# Side-chain swaps in a nanobody against a bulb-type lectin domain

The target is a bulb-type lectin domain-containing protein from Percomorphaceae.

Target sequence: MSKSFISTNQELRRGDSLVSNNGDCKAVFQDDGNFVLYMLIPVSKWIPVWASNTVGPNPYRLILQADTNLVIYDKTYNPVWASGNYDPKGGHQRMRLTLTDDAKLQVEDDAKPIWCNGCRL

Starting nanobody, numbered sequentially along the chain: QVQLVESGGGLVQAGDSLRLSCAASGRTDGVLFMGWFRQAPGKERERVASIILRVGVTDYADSVKGRFTISRDNAKRTLYLQMNTLKPEDTAVYYCAARDSSRREYWGQGTQVTVSS

In silico complex, binder last:
Amino acid sequence: MSKSFISTNQELRRGDSLVSNNGDCKAVFQDDGNFVLYMLIPVSKWIPVWASNTVGPNPYRLILQADTNLVIYDKTYNPVWASGNYDPKGGHQRMRLTLTDDAKLQVEDDAKPIWCNGCRL
Amino acid sequence: QVQLVESGGGLVQAGDSLRLSCAASGRTDGVLFMGWFRQAPGKERERVASIILRVGVTDYADSVKGRFTISRDNAKRTLYLQMNTLKPEDTAVYYCAARDSSRREYWGQGTQVTVSS
Repeated sequence: MSKSFISTNQELRRGDSLVSNNGDCKAVFQDDGNFVLYMLIPVSKWIPVWASNTVGPNPYRLILQADTNLVIYDKTYNPVWASGNYDPKGGHQRMRLTLTDDAKLQVEDDAKPIWCNGCRL
Repeated sequence: QVQLVESGGGLVQAGDSLRLSCAASGRTDGVLFMGWFRQAPGKERERVASIILRVGVTDYADSVKGRFTISRDNAKRTLYLQMNTLKPEDTAVYYCAARDSSRREYWGQGTQVTVSS
């Protein structure tokens, strides 16, 4: 069963994906190390609409952290990409990274959006 | 209900340019995708160019890259396809299409483009 979100401290690994509730969008952590959001268009074609631009051998896991940052790490926990949101106090336990039906990839803190992939909140 | 009306087709010579227009009306605020598709006689309908409206991402079929440009005038709610260096292989009925957030697809009636050698 595909899911449209992950929660605080959960992660995606290479080969994992999110699928929006209506099935029209998918965000894939690809085997090439890139994290790519696709949208389905007519004639059953997927086109890319956003990417982390992290192609390479090192990107390994994407984590939604309790400091509100969304981070891609290598196997030794060196960051290779981040959303850049950051609360140094941490402790945010009710967060989601959600893929919406209208091609938004967004971080929600207690259901309030705080970051998205180039969209306005 | 979104209504799409294409215009700008016609008969031209190889090497010429044409600009197609697609006027959108109705409840367009929920439209996520717009694009141009074409169908030549005896062939399947194919994607020509597309735009994802929220982010402005465009995509083109390989056969038209560098020759065709999709663009949009948000104020007029009009999608354009600028077709340069036309070839006889571009001969087709060109359709404007849209998809909204409820997965509804809307198609125009099409406009004929004929490119003679």

All structures and binding outcomes here are computed predictions, not measurements.

## Mutant 1: R54Q

The first swap puts glutamine at the binder's R54, a CDR2 residue resting against target K104. This mutant roughly matches the starting design in predicted binding, so R54 stays.

Q54 only grazes target D102 and K104. Removing a positive charge beside a lysine may help about as much as losing the packing hurts.

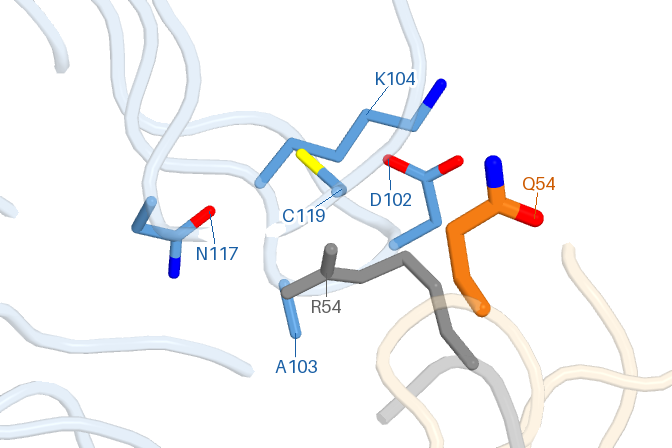
R54Q, with the old side chain in gray, the new one in orange, and target residues including D102 and K104 in blue. In every panel, a dashed line is a polar contact in that particular model; the text follows the consensus of the predictions, so the two can differ.

## Mutant 2: R99S

In CDR3, R99 forms a salt bridge with target D24 and a hydrogen bond to the backbone of target L40. With serine here, predicted binding goes down, and the starting design stands.

The mutant cannot be placed reliably on the target. Serine is short and uncharged, so it probably loses both interactions.

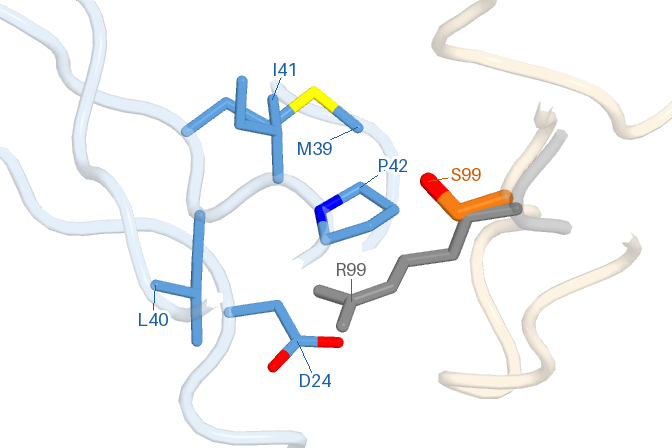
R99S beside target D24 and the stretch from M39 to P42.

## Mutant 3: I52S

I52 in CDR2 lies against the target's hydrophobic M39, I47 and V49. Swapping it for serine brings a loss of predicted affinity, so isoleucine is kept.

No dependable bound arrangement emerges. A small polar side chain is presumably a poor cover for this greasy patch.

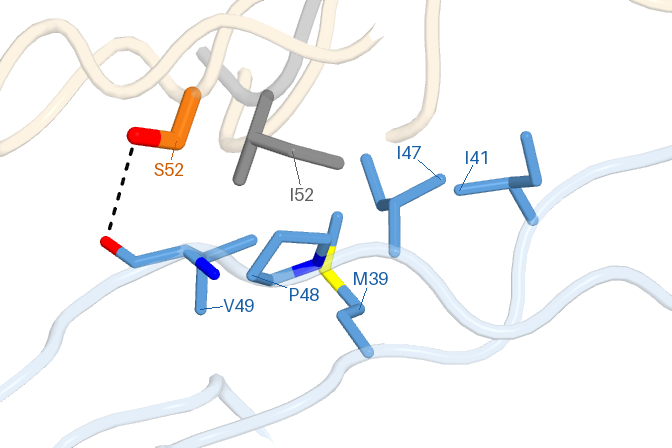
I52S with target M39, I41, I47, P48 and V49.

## Mutant 4: S50F and S101T

Two binder serines change together: S50 in CDR2, which brushes target I47, and S101 in CDR3, which brushes target N22. With S50F and S101T applied, binding is expected to strengthen, and this becomes the best design so far.

F50 packs against target P42, while T101 lightly touches target N22 and D102. Neighboring contacts rearrange: binder V55 gains target V49, for example, and binder E105 loses target P42. Extra buried surface may explain the gain, but neither swap can be credited alone.

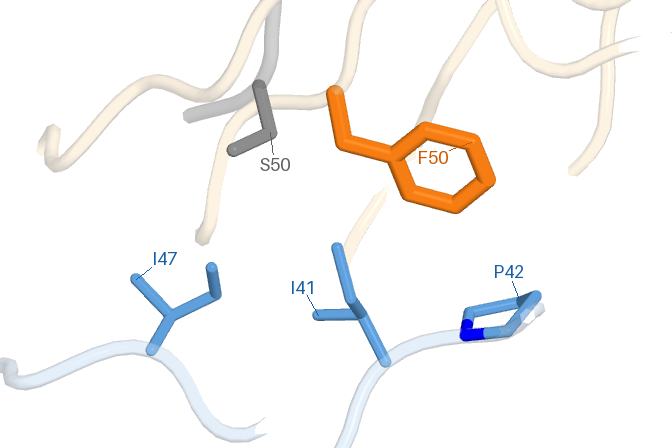
S50F near target I41, P42 and I47.

## Mutant 5: L32A

L32 in CDR1 contacts target M39 and D102. Trimming it to alanine makes predicted binding stronger, and the swap is carried forward.

A32 hardly reaches target M39, but binder R54 now meets target D102, and binder T101 meets target D101. The smaller side chain may let the neighboring loops settle closer to this acidic stretch.

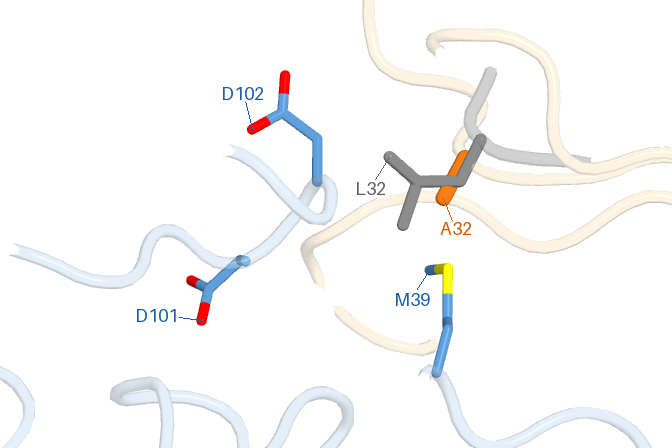
L32A with target M39, D101 and D102.

## Mutant 6: F50D

Aspartate now replaces the binder's F50, which sits against target P42. The mutant is predicted to outperform the best design so far and takes its place.

The binder shifts on the target, leaving D50 just skimming target I47. Binder R99 gains packing with target L40 and I41, and binder A32 with target D102, while CDR2 gives up several contacts with target I47 and V49. The benefit probably comes from this repositioning, since the aspartate itself touches so little.

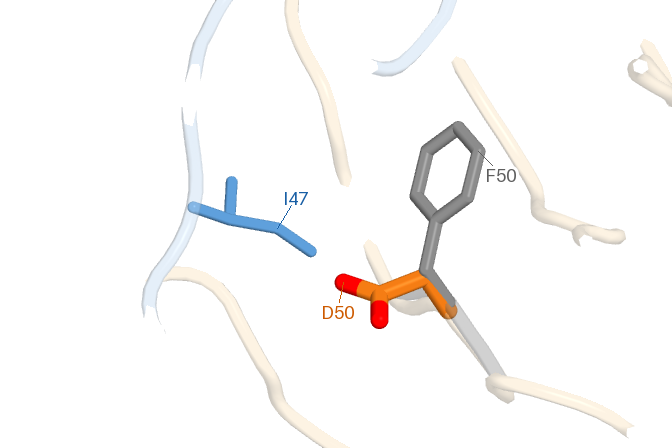
F50D near target I47, with the old binder laid onto the new pose.

## Mutant 7: R103K

R103 in CDR3 lies against target N22 and D24, hydrogen bonding to the backbone of the first and forming a salt bridge with the second. With lysine in its place, computed binding drops, and the swap is set aside.

K103 keeps all those interactions. However, binder R99 loses its packing with target L40, I41 and P42, while CDR2 regains some hydrophobic contacts. The cost may therefore be indirect, arising from how CDR3 sits.

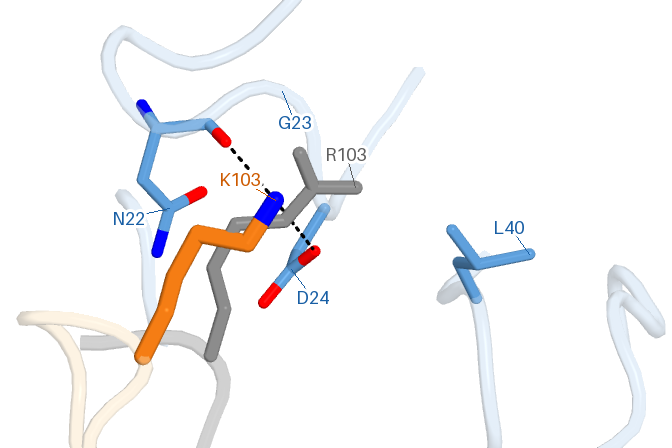
R103K with target N22, G23, D24 and L40.

## Mutant 8: V55I and R99F

Binder V55 touches target C119, while binder R99 pairs with target D24 and lies along target L40, I41 and P42. V55I and R99F together bring a large loss of predicted affinity, and neither is kept.

The mutant has no trustworthy placement. Phenylalanine cannot form the salt bridge, which, given the R99S result, makes it the likelier cause, although V55I may contribute.

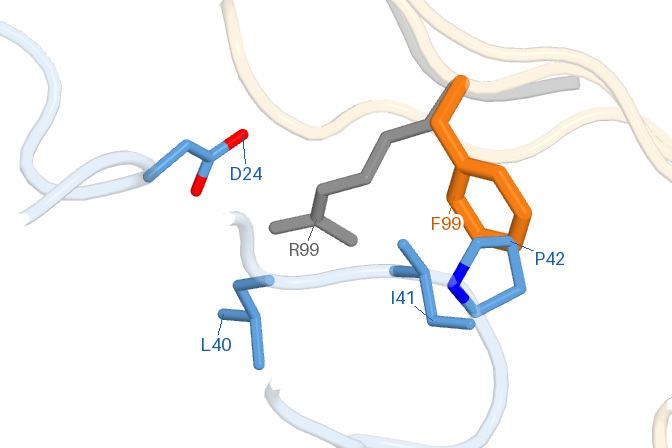
R99F by target D24, L40, I41 and P42, with the mutant laid onto the earlier design's pose.

## Mutant 9: R54E

In the best design so far, R54 forms a salt bridge with target D102 but also presses against the like-charged target K104. When glutamate reverses its charge, modelled binding strengthens, and R54E is carried forward.

E54 touches the same two target residues, now pairing with K104 and facing a like charge at D102. Since neutral glutamine changed little in the starting design, the gain plausibly comes from the new bridge to the lysine.

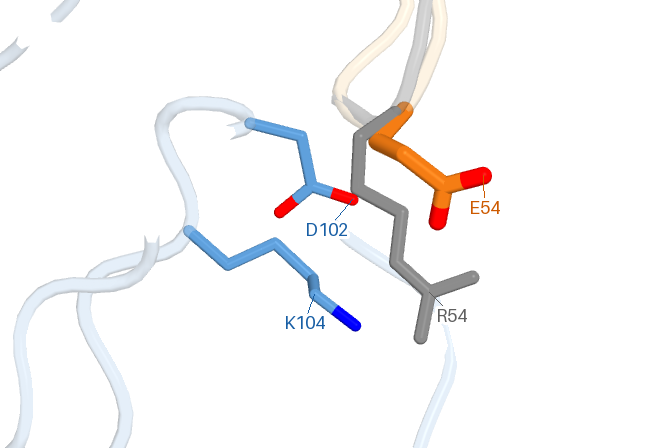
R54E with target D102 and K104.

## Mutant 10: F33Y

F33 in CDR1 rests on target I41 and P42. Swapping it for tyrosine makes predicted binding about the same, so F33 remains.

Y33 keeps both contacts. Elsewhere, binder R47 and D50 settle against target K45 and I47, respectively. The ring seems to do the work, with the added hydroxyl simply tolerated.

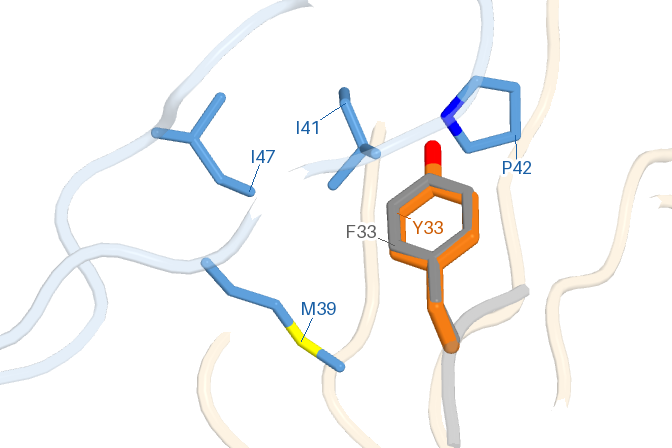
F33Y among target M39, I41, P42 and I47.

## Mutant 11: F33Y and I52T

Tyrosine again replaces binder F33 over target I41 and P42, and threonine replaces binder I52, which contacts target M39 and V49. This mutant is predicted to underperform the best design so far and is dropped.

T52 holds on to target V49 but loses M39, which binder Y33 picks up. Binder E54 loses its bridge to target K104, and binder V55 moves from target C119 to G118. Because F33Y alone is neutral, I52T is the likely cause: as with serine, a smaller, more polar residue appears to anchor CDR2 less well.

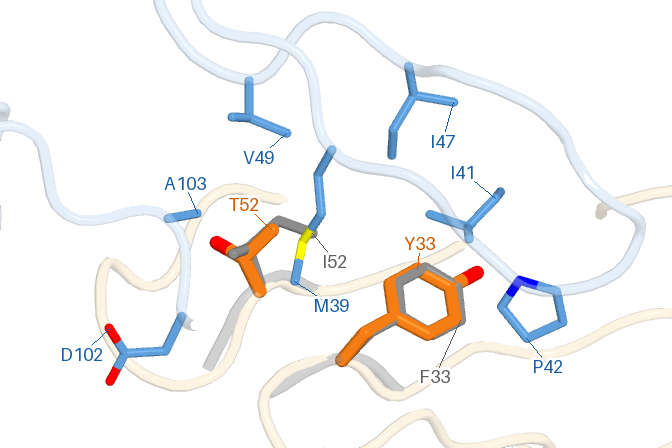
F33Y and I52T with target residues including M39, I41, P42 and V49.

## Mutant 12: F33M and E105A

Binder F33 covers target I41 and P42, and E105 in CDR3 is by now back against that proline. With F33M and E105A, predicted binding falls sharply, and both are discarded.

No reliable complex is available to inspect. Losing the flat ring and shortening its partner may strip the packing around target P42, but the two effects cannot be separated.

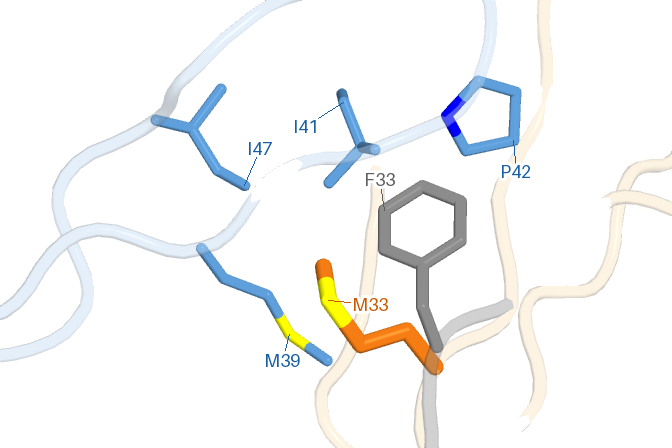
F33M near target M39, I41, P42 and I47, with the mutant laid onto the earlier design's pose.

## Mutant 13: R99K and R103K

Both of these CDR3 arginines form salt bridges with target D24. R99 also lies along target L40 to P42, and R103 hydrogen bonds to the backbone of target N22. Changing both to lysine yields a gain in predicted affinity, and the pair joins the best design so far.

Both bridges survive, as does the bond to target N22. K99 gives up packing with target L40 and I41 but adds a hydrogen bond to the L40 backbone. R103K alone was unfavorable in an earlier design, so the gain may come from K99 or from how two slimmer side chains share one aspartate. R99K is not tested alone.

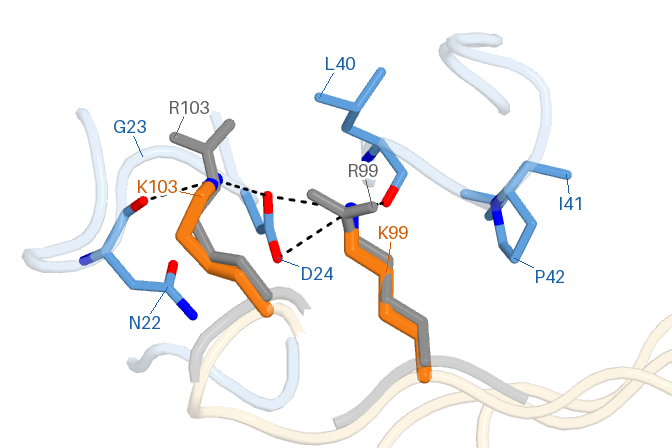
R99K and R103K with target residues including N22, D24, L40 and P42.

## Mutant 14: A97L

A97, at the base of CDR3, makes only glancing contact with target P42. When leucine is introduced, binding is expected to weaken greatly, so alanine stays.

The mutant finds no convincing position on the target. Leucine may crowd the proline or disturb the binder residues around it, so a light contact need not mean spare room.

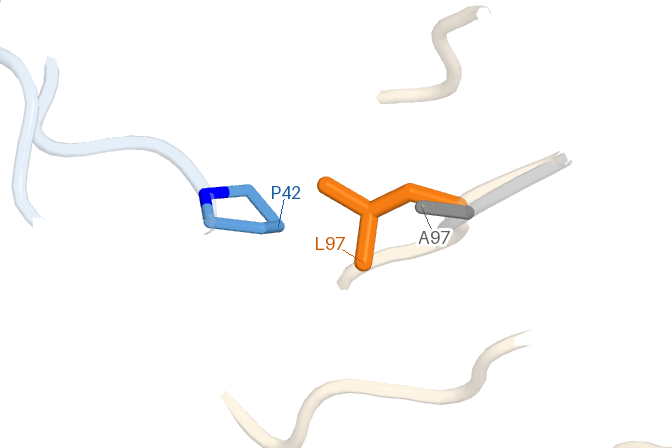
A97L beside target P42, with the mutant laid onto the earlier design's pose.

## Mutant 15: V55G

V55 in CDR2 leans on target C119. Replacing it with glycine makes predicted binding weaker, and valine is retained.

G55 has no lasting contact with the target. Binder E54 now touches target C119, losing its packing with target D102 and its bridge to target K104. Valine probably both supplies a contact and steadies the loop that aims its neighbor.

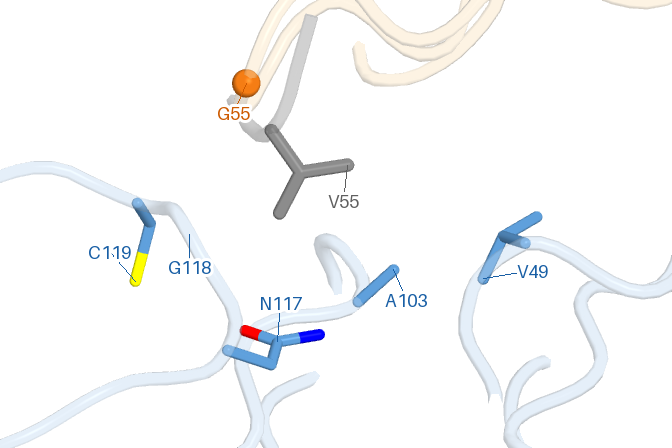
V55G with target V49, A103, N117, G118 and C119.

## Mutant 16: D50E

Binder D50 sits at the edge of contact with target I47. Lengthening it to glutamate leaves predicted affinity roughly level, and D50 stays.

E50 reaches far enough to pack against target I47, and binder R47 comes to rest on target K45. That meeting of positive charges might offset the added packing, but the contacts do not settle the question.

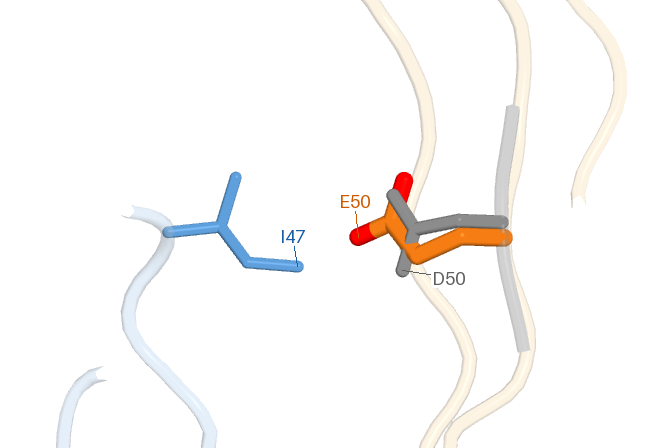
D50E next to target I47.

## The resulting design: L32A, S50D, R54E, R99K, S101T and R103K

The overall best is mutant 13. It is predicted to bind far better than the starting nanobody, and its interface is modelled with confidence.

Final sequence: QVQLVESGGGLVQAGDSLRLSCAASGRTDGVAFMGWFRQAPGKERERVADIILEVGVTDYADSVKGRFTISRDNAKRTLYLQMNTLKPEDTAVYYCAAKDTSKREYWGQGTQVTVSS

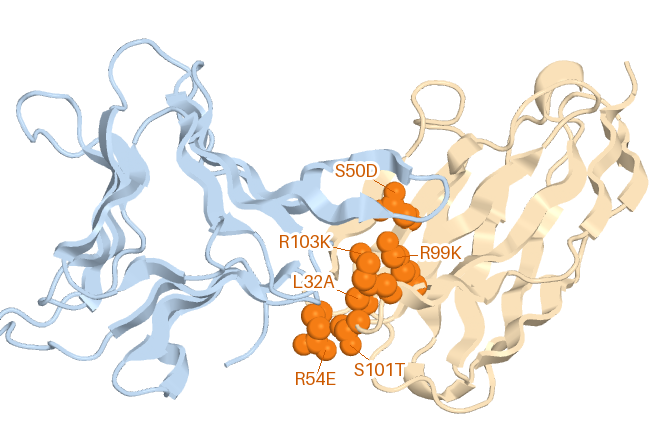
The whole final complex, with the target in pale blue, the binder in pale orange, and side chains that differ from the start as orange spheres.

## What this target wants from a binder

The predictions favor positive side chains at binder positions 99 and 103, best as a pair of lysines, to engage target D24 and the nearby backbone. Around target I41, P42 and V43, they favor aromatic packing: phenylalanine or tyrosine at binder position 33, alongside the unvaried framework residues F37 and W107.

In CDR2, they favor hydrophobic I52 against target M39 and V49, V55 against target C119, and glutamate at 54 to pair with target K104. Alanine suits binder positions 32 and 97, and either acidic residue suits 50. Binder T101 contacts target N22, D101 and D102, although its own contribution is not isolated.

The predictions argue against removing the charge at binder position 99, placing small polar residues at 52, using glycine at 55, adding bulk at 97, or giving up the ring at 33 together with the glutamate at 105.